The target is an acyl-CoA thioesterase from the bacterium Acidovorax cavernicola, one of a family of enzymes that split acyl-CoA into a free acid and coenzyme A. The chain shown may be only one domain of it.

Target sequence: MPAMVNEPDHAISSARHGHYAQYLEAARVALLAKFDCGDVQMQASGYVWPIIEMRMKYMAPLEFDQPVRIRATIVEWEHRLKIDYLISCLHTGRRLHKASSVQVALDMASRRMCWVSPPVLWEKLGVLVRTQ

The binder is a small designed protein of 81 residues.

Starting binder sequence: MEKEFSFDIKQNLDPVLIEKGGKELLFLKSIIIRAYEEVDDERRLLAEKRYPAEELTIEEIRELIREVDEEVLEEYERANR

In silico complex, binder last:
């Protein structure tokens, strides 16, 4: 799985009013849009992808008017969609926040959770065929 | 000094989407939110909130995450003054 690095082009302006969750959401939306895996596209294919787990680690406090870099990486996709996040100070590189989110596919027709992620996700991520 | 919290959603083996008021709801067995302080690989529980069976929209789950983040961030800032 490529690291799906969202380097400085996902850098967010000031974190001065500081809810890390809002920055994580923006990064997740941008990452998934890159692969055409946003909520609209996935719902059009018959699936909703709720977040079922979120973990956050607060490493340093936010400072007023502090610009940040957010790196979001898809790290699992086979049974769950797991994204790891790192938020750092844009100018100093100081690490401020780490997080992970886990989403699962629910089939809109059957209304049940998918134990294996739908093929459409694998196709969009470009991981349908693997060579060892 | 690092603080770590986790937000865990418990789902039964057969979770369901239901439609209510034009919105899709995720029916959950329980939602458990825990906040921890972590220092040098030791964790101390700061807060735990449990919500029994819930009907929540996907957006309401995201909003709950935002609310918890705000609470934990405030506690983090207080502890580091």
């Amino acid at each position: 799985m490529p690291a799906m690095v969202n380097e400085p082009d996902h850098a967010i302006s000031s974190a001065r009013h500081g809810h890390y969750a809002q920055y994580l959401e923006a990064a997740r939306v941008a990452l998934l849009a890159k692969f055409d895996c946003g909520d609209v596209q996935m719902q059009a294919s018959g699936y909703v992808w709720p977040i079922i787990e979120m973990r956050m680690k607060y490493m340093a406090p936010l400072e007023f008017d502090q610009p940040v870099r957010i790196r979001a990486t898809i790290v699992e996709w086979e049974h769950r969609l797991k994204i790891d996040y790192l938020i750092s100070c844009l100018h100093t590189g100081r690490r401020l926040h780490k997080a992970s989110s886990v989403q699962v596919a629910l089939d809109m027709a059957s209304r049940r959770m998918c134990w294996v992620s739908p093929p459409v996700l694998w196709e969009k991520l470009g991981v349908l065929v693997r060579t060892q | 000094m690092e603080k770590e919290f986790s937000f865990d959603i418990k789902q039964n083996l057969d979770p369901v989407l239901i439609e209510k008021g034009g919105k899709e709801l995720l029916f959950l067995k329980s939602i458990i939110i825990r906040a921890y302080e972590e220092v040098d690989d030791e964790r101390r529980l700061l807060a735990e909130k449990r919500y029994p069976a819930e009907e929540l929209t996907i957006e309401e789950i995201r909003e709950l995450i935002r609310e918890v983040d705000e609470e934990v961030l405030e506690e983090y800032e207080r502890a580091n003054r």

Every structure and every outcome described here is computed, not measured, so whether any of these designs really binds is unknown.

The site centers on a target strand running from Ile52 to Tyr58, where greasy residues alternate with charged ones such as Glu53, Arg55 and Lys57. On one side lies a helix carrying Tyr20, Ala21, Glu25 and Arg28. Around the edges are loops with Val48, Pro50, Ala60, Pro61, Leu106 and Arg111. The binder meets this surface with its first two strands and its first helix. The starting design is the first parent, and each mutant is compared with the parent of the moment.

The first mutant is Phe5Met + Asp69Tyr, and its predicted affinity decreases. In the parent, the side chain of binder Asp69, on the helix, hydrogen-bonds to the backbone of target Tyr20 and Ala21 and to Tyr58; Phe5 only grazes Met56 and Tyr58. The mutant has no reliable modelled pose. Tyrosine is much bulkier than aspartate and lacks its charge, which may cost those hydrogen bonds. The parent stays.

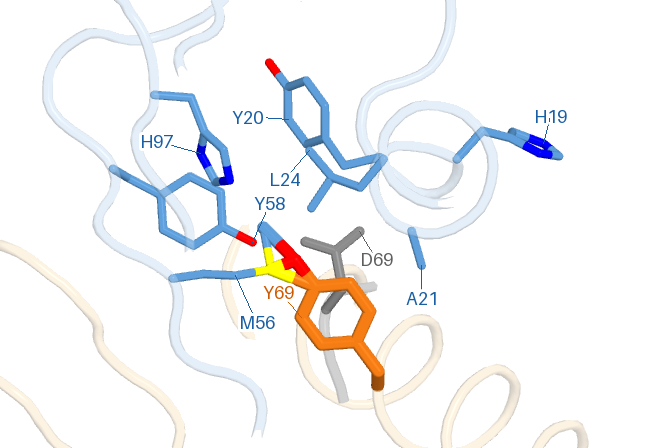
Close-up of Asp69Tyr near target Tyr20, Ala21 and Tyr58, with the old side chain in gray, the new one in orange and the target's residues in blue. Only one of the repeated predictions is pictured each time, with dashes for its possible hydrogen bonds; some don't hold up in repeat predictions, and the text doesn't count them.

Next comes Ile18Trp, alone on the first strand. It comes out behind in the prediction. Ile18 makes only slight contact with target Arg111, and the mutant's placement is too uncertain to show what tryptophan does instead. Its larger size may be hard to fit here, but the contacts don't settle it. The parent is kept.

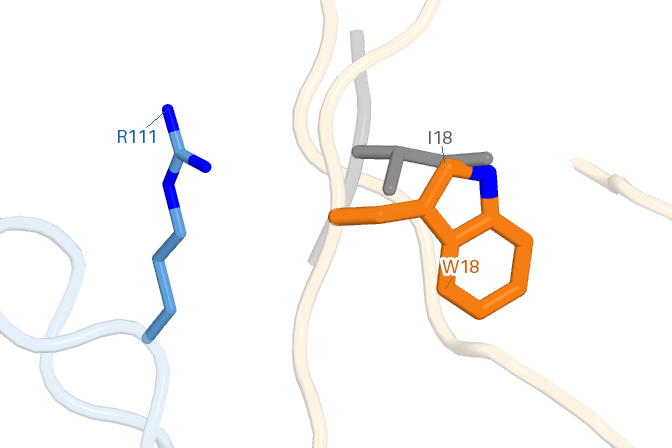
Close-up of Ile18Trp beside target Arg111.

Ile9Leu + Pro15Asp changes two more positions on the first strand, and is predicted to be strongly deleterious. Ile9 lightly touches target Ile52 and Glu53, while Pro15 lightly touches Leu106 and Met113. With no dependable pose for the mutant, the blame can't be divided, though a charged aspartate probably suits the greasy neighbors of Pro15 poorly. The parent remains.

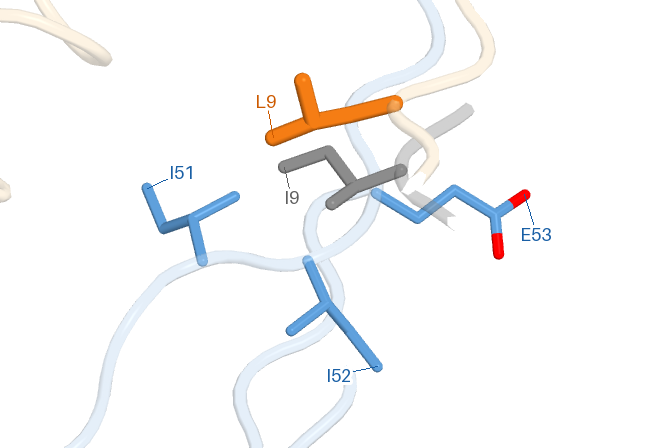
Close-up of Ile9Leu near target Ile51, Ile52 and Glu53.

In Phe5Ile + Leu26Phe, one mutation sits in the opening loop and the other on the second strand. The pair underperforms the parent by a wide margin in silico. Leu26 rests against target Pro50, and Phe5 has only weak contact with Met56 and Tyr58. The new contacts can't be read with confidence, so they don't explain the drop. The parent is unchanged.

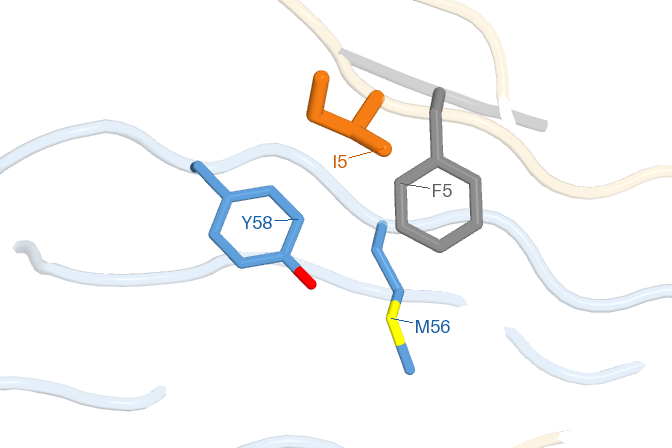
Close-up of Phe5Ile near target Met56 and Tyr58.

Phe5Arg + Leu17Arg puts two positive charges into the binder, and is expected to hurt badly. Leu17 nestles against target Val48, Leu106 and Arg111, and its backbone hydrogen-bonds to Arg111. The mutant's pose is not trustworthy, but an arginine at position 17 would probably be repelled by Arg111. The parent holds.

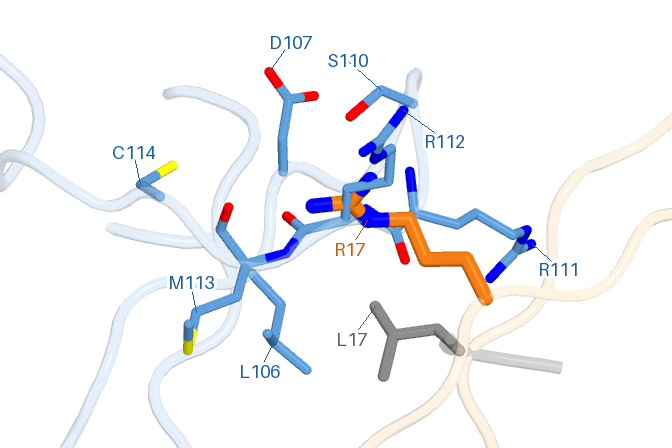
Close-up of Leu17Arg, with the mutant laid onto the parent's pose, near target Leu106 and Arg111.

Gln11Ile is a single mutation in the middle of the first strand. Its predicted affinity increases greatly, and it becomes the new parent. Gln11 lies against target Ile52; Ile11 instead packs against Met54 and pairs with it backbone to backbone. The whole modelled pose shifts: Phe7 and Ile9 now pair with Tyr58 and Met56, while Glu4 lets go of Lys57. A greasy side chain plausibly suits Met54 better than a polar one, though the shift clouds how much is due to the side chain itself.

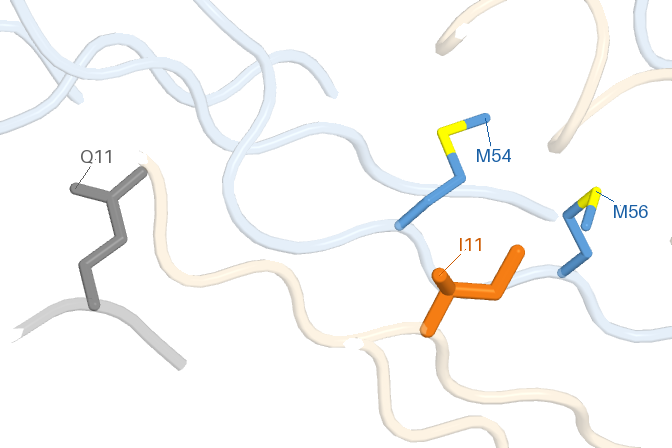
Close-up of Gln11Ile, with the old binder laid onto the new pose, near target Met54 and Met56.

Leu17Val + Arg66Tyr is tested on this new parent, and predicted affinity falls sharply. Leu17 now packs on target Val48, Met108 and Arg111; the smaller valine reaches only Leu106. On the helix, Arg66 gives up its salt bridge with Glu25 for a tyrosine that hydrogen-bonds to Glu25 and touches Ala21 and Gln22. The pose also shifts, losing the strand pairing at Phe7 and Ile9, which may be the larger cost. The parent stays.

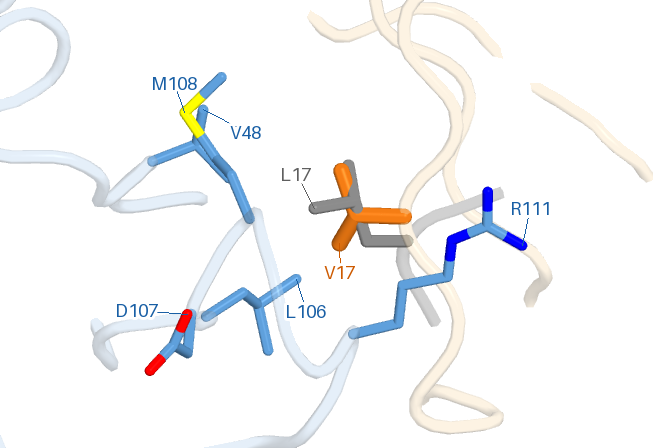
Close-up of Leu17Val near target Val48, Leu106, Met108 and Arg111.

Leu17Glu + Glu24Arg is far behind the parent in the prediction. Glu24, on the second strand, forms a salt bridge with target Arg111, close to where Leu17 packs. No firm pose emerges for the mutant. Arginine at 24 reverses the charge facing Arg111, a likely liability, while glutamate at 17 swaps a greasy contact for a charged one. The parent goes on.

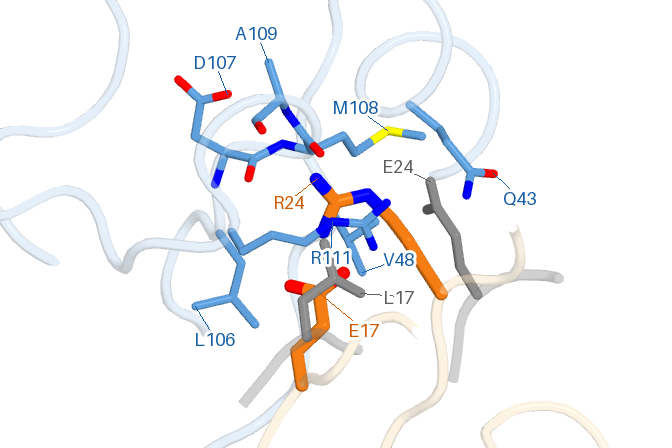
Close-up of Leu17Glu and Glu24Arg, with the mutant laid onto the parent's pose, near target Val48, Met108 and Arg111.

Leu17Gln + Tyr76His is also predicted to be highly deleterious. Tyr76, near the end of the helix, covers target Tyr58, Met59, Ala60 and Pro61, and its side chain hydrogen-bonds to the backbone of Met59 and Ala60. The mutant can't be placed reliably. Both replacements are more polar than a greasy surface is likely to favor, but their effects aren't separated. The parent is retained.

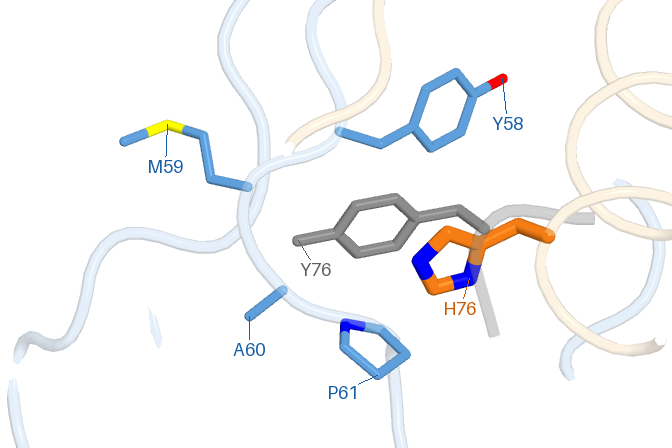
Close-up of Tyr76His near target Tyr58, Met59, Ala60 and Pro61.

Leu13Tyr + Leu26Phe enlarges a side chain on each of the first two strands, and in silico it trails the parent heavily. Tyr13 touches target Ile51 and Ile52 but loses the backbone pairing with Ile52. Phe26 keeps Pro50 and adds Leu106. Contacts of Ser6, Asn12 and Pro15 disappear elsewhere, so the added bulk may disturb the strand's fit. The parent stands.

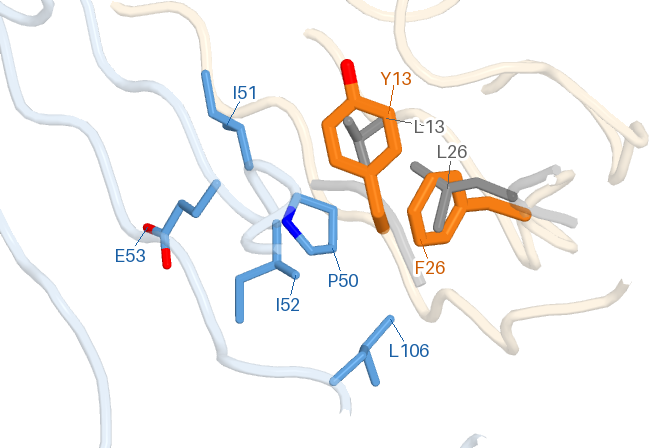
Close-up of Leu13Tyr and Leu26Phe near target Pro50, Ile51, Ile52 and Leu106.

Glu24Ala + Tyr76Leu is expected to hurt a great deal. Ala24 has no lasting contact with the target, so the salt bridge with Arg111 is gone. Leu76 keeps only Tyr58 of the four residues that Tyr76 covers. Losing a charge partner and an aromatic ring together fits the drop, without showing which matters more. The parent is not replaced.

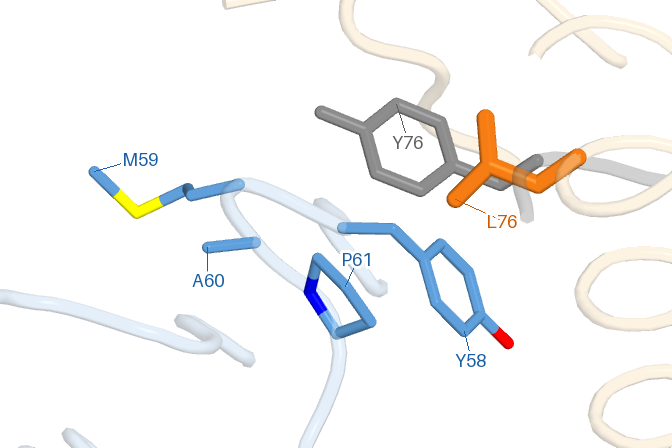
Close-up of Tyr76Leu near target Tyr58, Met59, Ala60 and Pro61.

Asp8Ser + Ile58Leu + Tyr76Phe outperforms the parent in silico, and all three mutations are carried forward. Ser8 gives up a salt bridge with target Arg55 and rests on Lys57. Leu58 packs on Val48 and Pro50, where Ile58 barely reached Val48. Phe76 loses the hydrogen bonds to the Met59 and Ala60 backbone yet still covers the same four residues. The firmer greasy contact at 58 may help, but no single mutation can claim the gain.

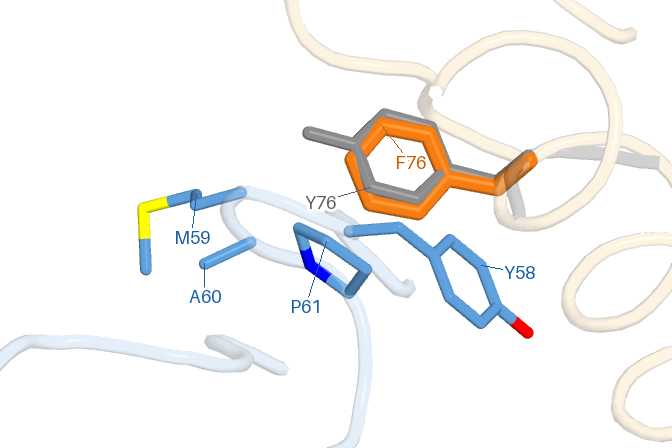
Close-up of Tyr76Phe near target Tyr58, Met59, Ala60 and Pro61.

Ile9Val + Arg62Tyr comes next, and it is predicted to be beneficial; it becomes the parent. Val9 keeps the backbone pairing with target Met56 and now packs on it too. On the helix, Arg62 has a salt bridge with Asp39 but sits close to the like-charged Arg28. Tyr62 hydrogen-bonds to both and packs on Arg28 and Ile51. Removing that like-charge contact may contribute, though the two mutations aren't tested apart.

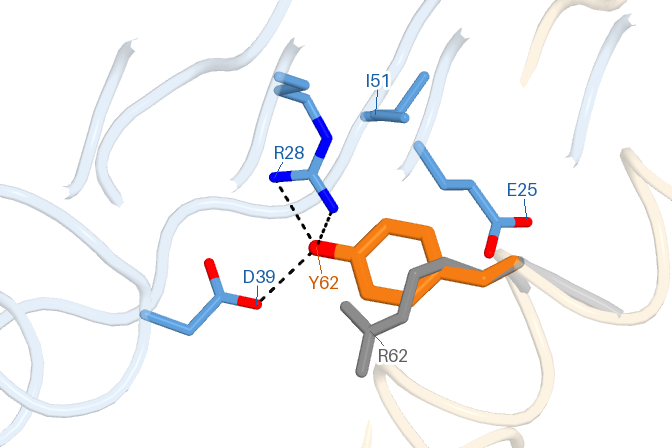
Close-up of Arg62Tyr near target Glu25, Arg28, Asp39 and Ile51.

With Phe7Met + Asn12Lys + Leu25Lys, predicted affinity drops steeply. Met7 keeps the backbone pairing with target Tyr58 but loses the side-chain packing. Lys12 loses the hydrogen bond to Glu53, and position 25 has no steady contact before or after. Leu17 also loses Val48 and Leu106. The missing aromatic ring beside Tyr58 is one plausible cause among several. The parent remains in place.

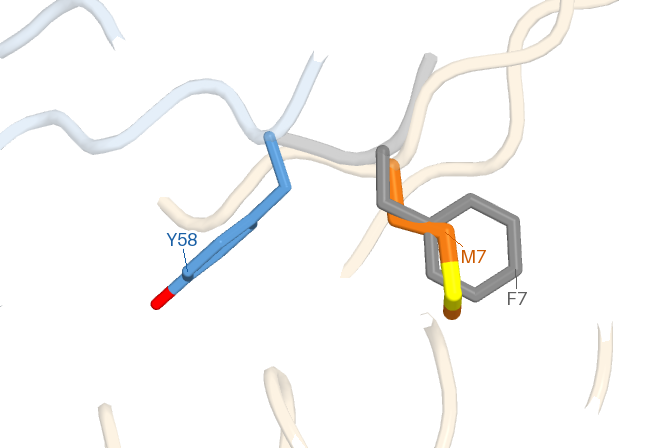
Close-up of Phe7Met near target Tyr58.

Phe7His + Val9Gln + Leu13Phe lies entirely on the first strand, and is far behind in the prediction. All three positions keep their backbone pairing, and Gln9 even gains a hydrogen bond to target Tyr58. His7, however, no longer packs on Tyr58, and contacts of Asn12, Pro15 and Leu58 are lost elsewhere. Backbone pairing alone therefore seems not to be enough. The parent is kept.

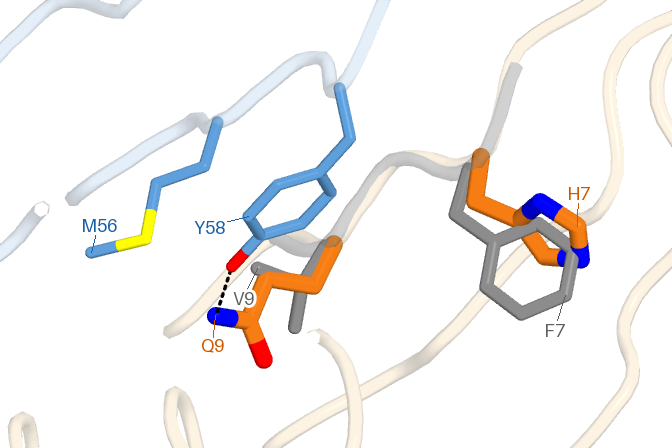
Close-up of Phe7His and Val9Gln near target Met56 and Tyr58.

Lys10Ile + Asn12Lys is predicted to be neutral, so the parent stays. Lys10 packs on target Glu53 and Arg55 while lying near the like charge of Arg55; Ile10 keeps only Arg55. Lys12 again loses the hydrogen bond to Glu53. Relief from the like charge may offset the lost contacts.

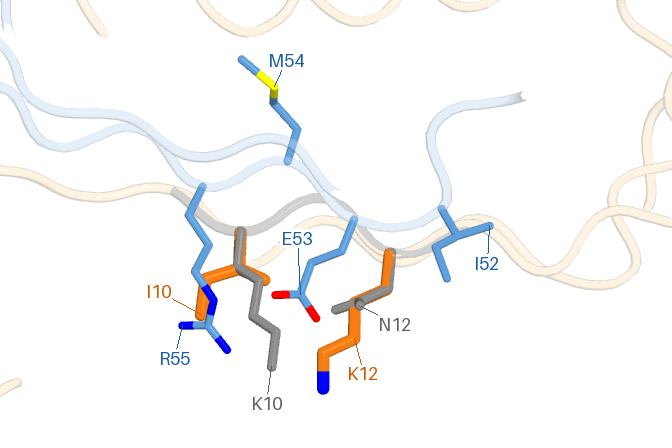
Close-up of Lys10Ile and Asn12Lys near target Ile52, Glu53 and Arg55.

Phe5Tyr + Lys10His likewise makes little predicted difference, and the parent is unchanged. Tyr5 touches target Tyr58 and Met59 as lightly as Phe5 touches Met59. His10 keeps Arg55 but not Glu53. Such modest changes in contact fit a flat result.

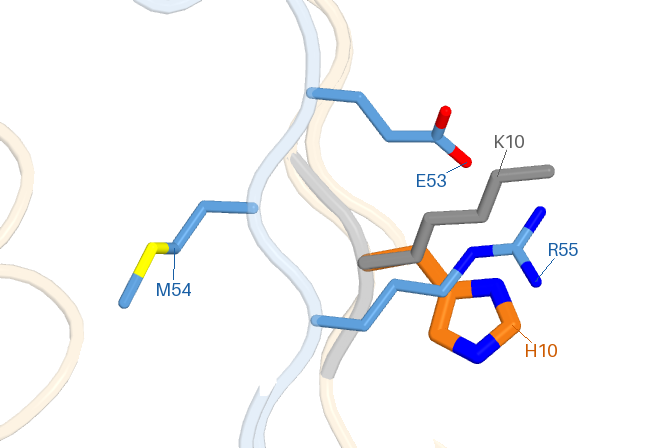
Close-up of Lys10His near target Glu53 and Arg55.

Leu58Phe + Tyr62Gln + Glu77Trp changes three helix positions and is predicted to be severely deleterious. Phe58 keeps target Val48 and Pro50 but loses Asp39. Gln62 keeps a hydrogen bond to Arg28 but loses Asp39 and Ile51. Trp77 still packs on Pro61 without the hydrogen bond to the Leu62 backbone. Several small losses may add up, and none can be singled out. The parent continues.

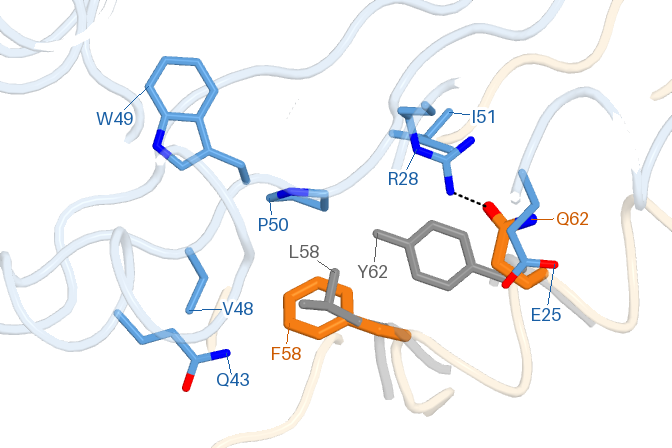
Close-up of Leu58Phe and Tyr62Gln near target Arg28, Val48, Pro50 and Ile51.

Pro15Ser + Asn80Ala trims a side chain at each end of the interface, and it underperforms greatly in silico. Pro15 packs on target Pro50, Ile52 and Leu106, and Asn80 packs on Pro61. The mutant's pose is unreliable, but serine is smaller and more polar than proline, so it probably fills that greasy spot less well. The parent is not displaced.

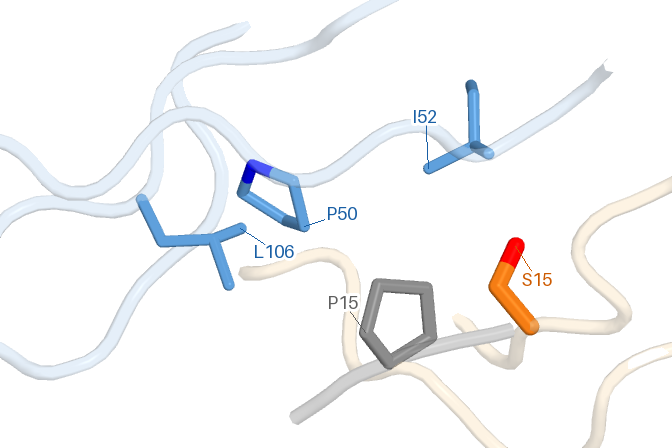
Close-up of Pro15Ser, with the mutant laid onto the parent's pose, near target Pro50, Ile52 and Leu106.

The best design overall is therefore the one carrying Gln11Ile, Asp8Ser, Ile58Leu, Tyr76Phe, Ile9Val and Arg62Tyr, and it is predicted to be far better than the starting design.

Final binder sequence: MEKEFSFSVKINLDPVLIEKGGKELLFLKSIIIRAYEEVDDERRLLAEKRYPAEELTLEEIYELIREVDEEVLEEFERANR

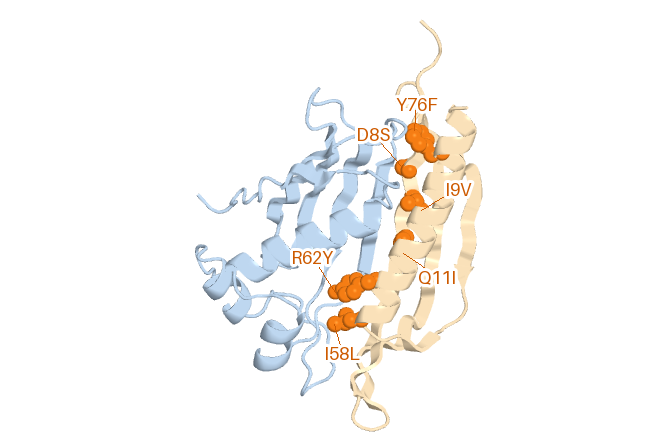
The whole final complex, with the target in pale blue, the binder in pale orange and the side chains that differ from the start as orange spheres.

What the predictions favor is a binder strand that pairs with the target's Ile52 to Tyr58 strand through positions 7, 9, 11 and 13. Isoleucine at 11 has the clearest support, because it was tested alone. Phenylalanine at 7, valine at 9 and leucine at 13 fit the same pattern, but the evidence comes from combined mutations. Position 10 is more forgiving, and losing the hydrogen bond at 12 is not always costly.

Near target Val48, Leu106, Met108 and Arg111, the predictions favor leucine at 17, proline at 15 and a negative charge at 24. Every mutant that changes one of these does much worse, though always with a second mutation. Added positive charge beside Arg111 looks especially unwise.

On the helix, leucine at 58 suits Val48 and Pro50, tyrosine at 62 suits Arg28 and Asp39, and an aromatic ring at 76 suits the surface from Tyr58 to Pro61. Aspartate at 69 and arginine at 66, facing Tyr20, Ala21 and Glu25, look worth keeping. The things to avoid are polar or shrunken side chains in greasy spots, extra bulk at 13, 18 or 26, and trading away several contacts at once.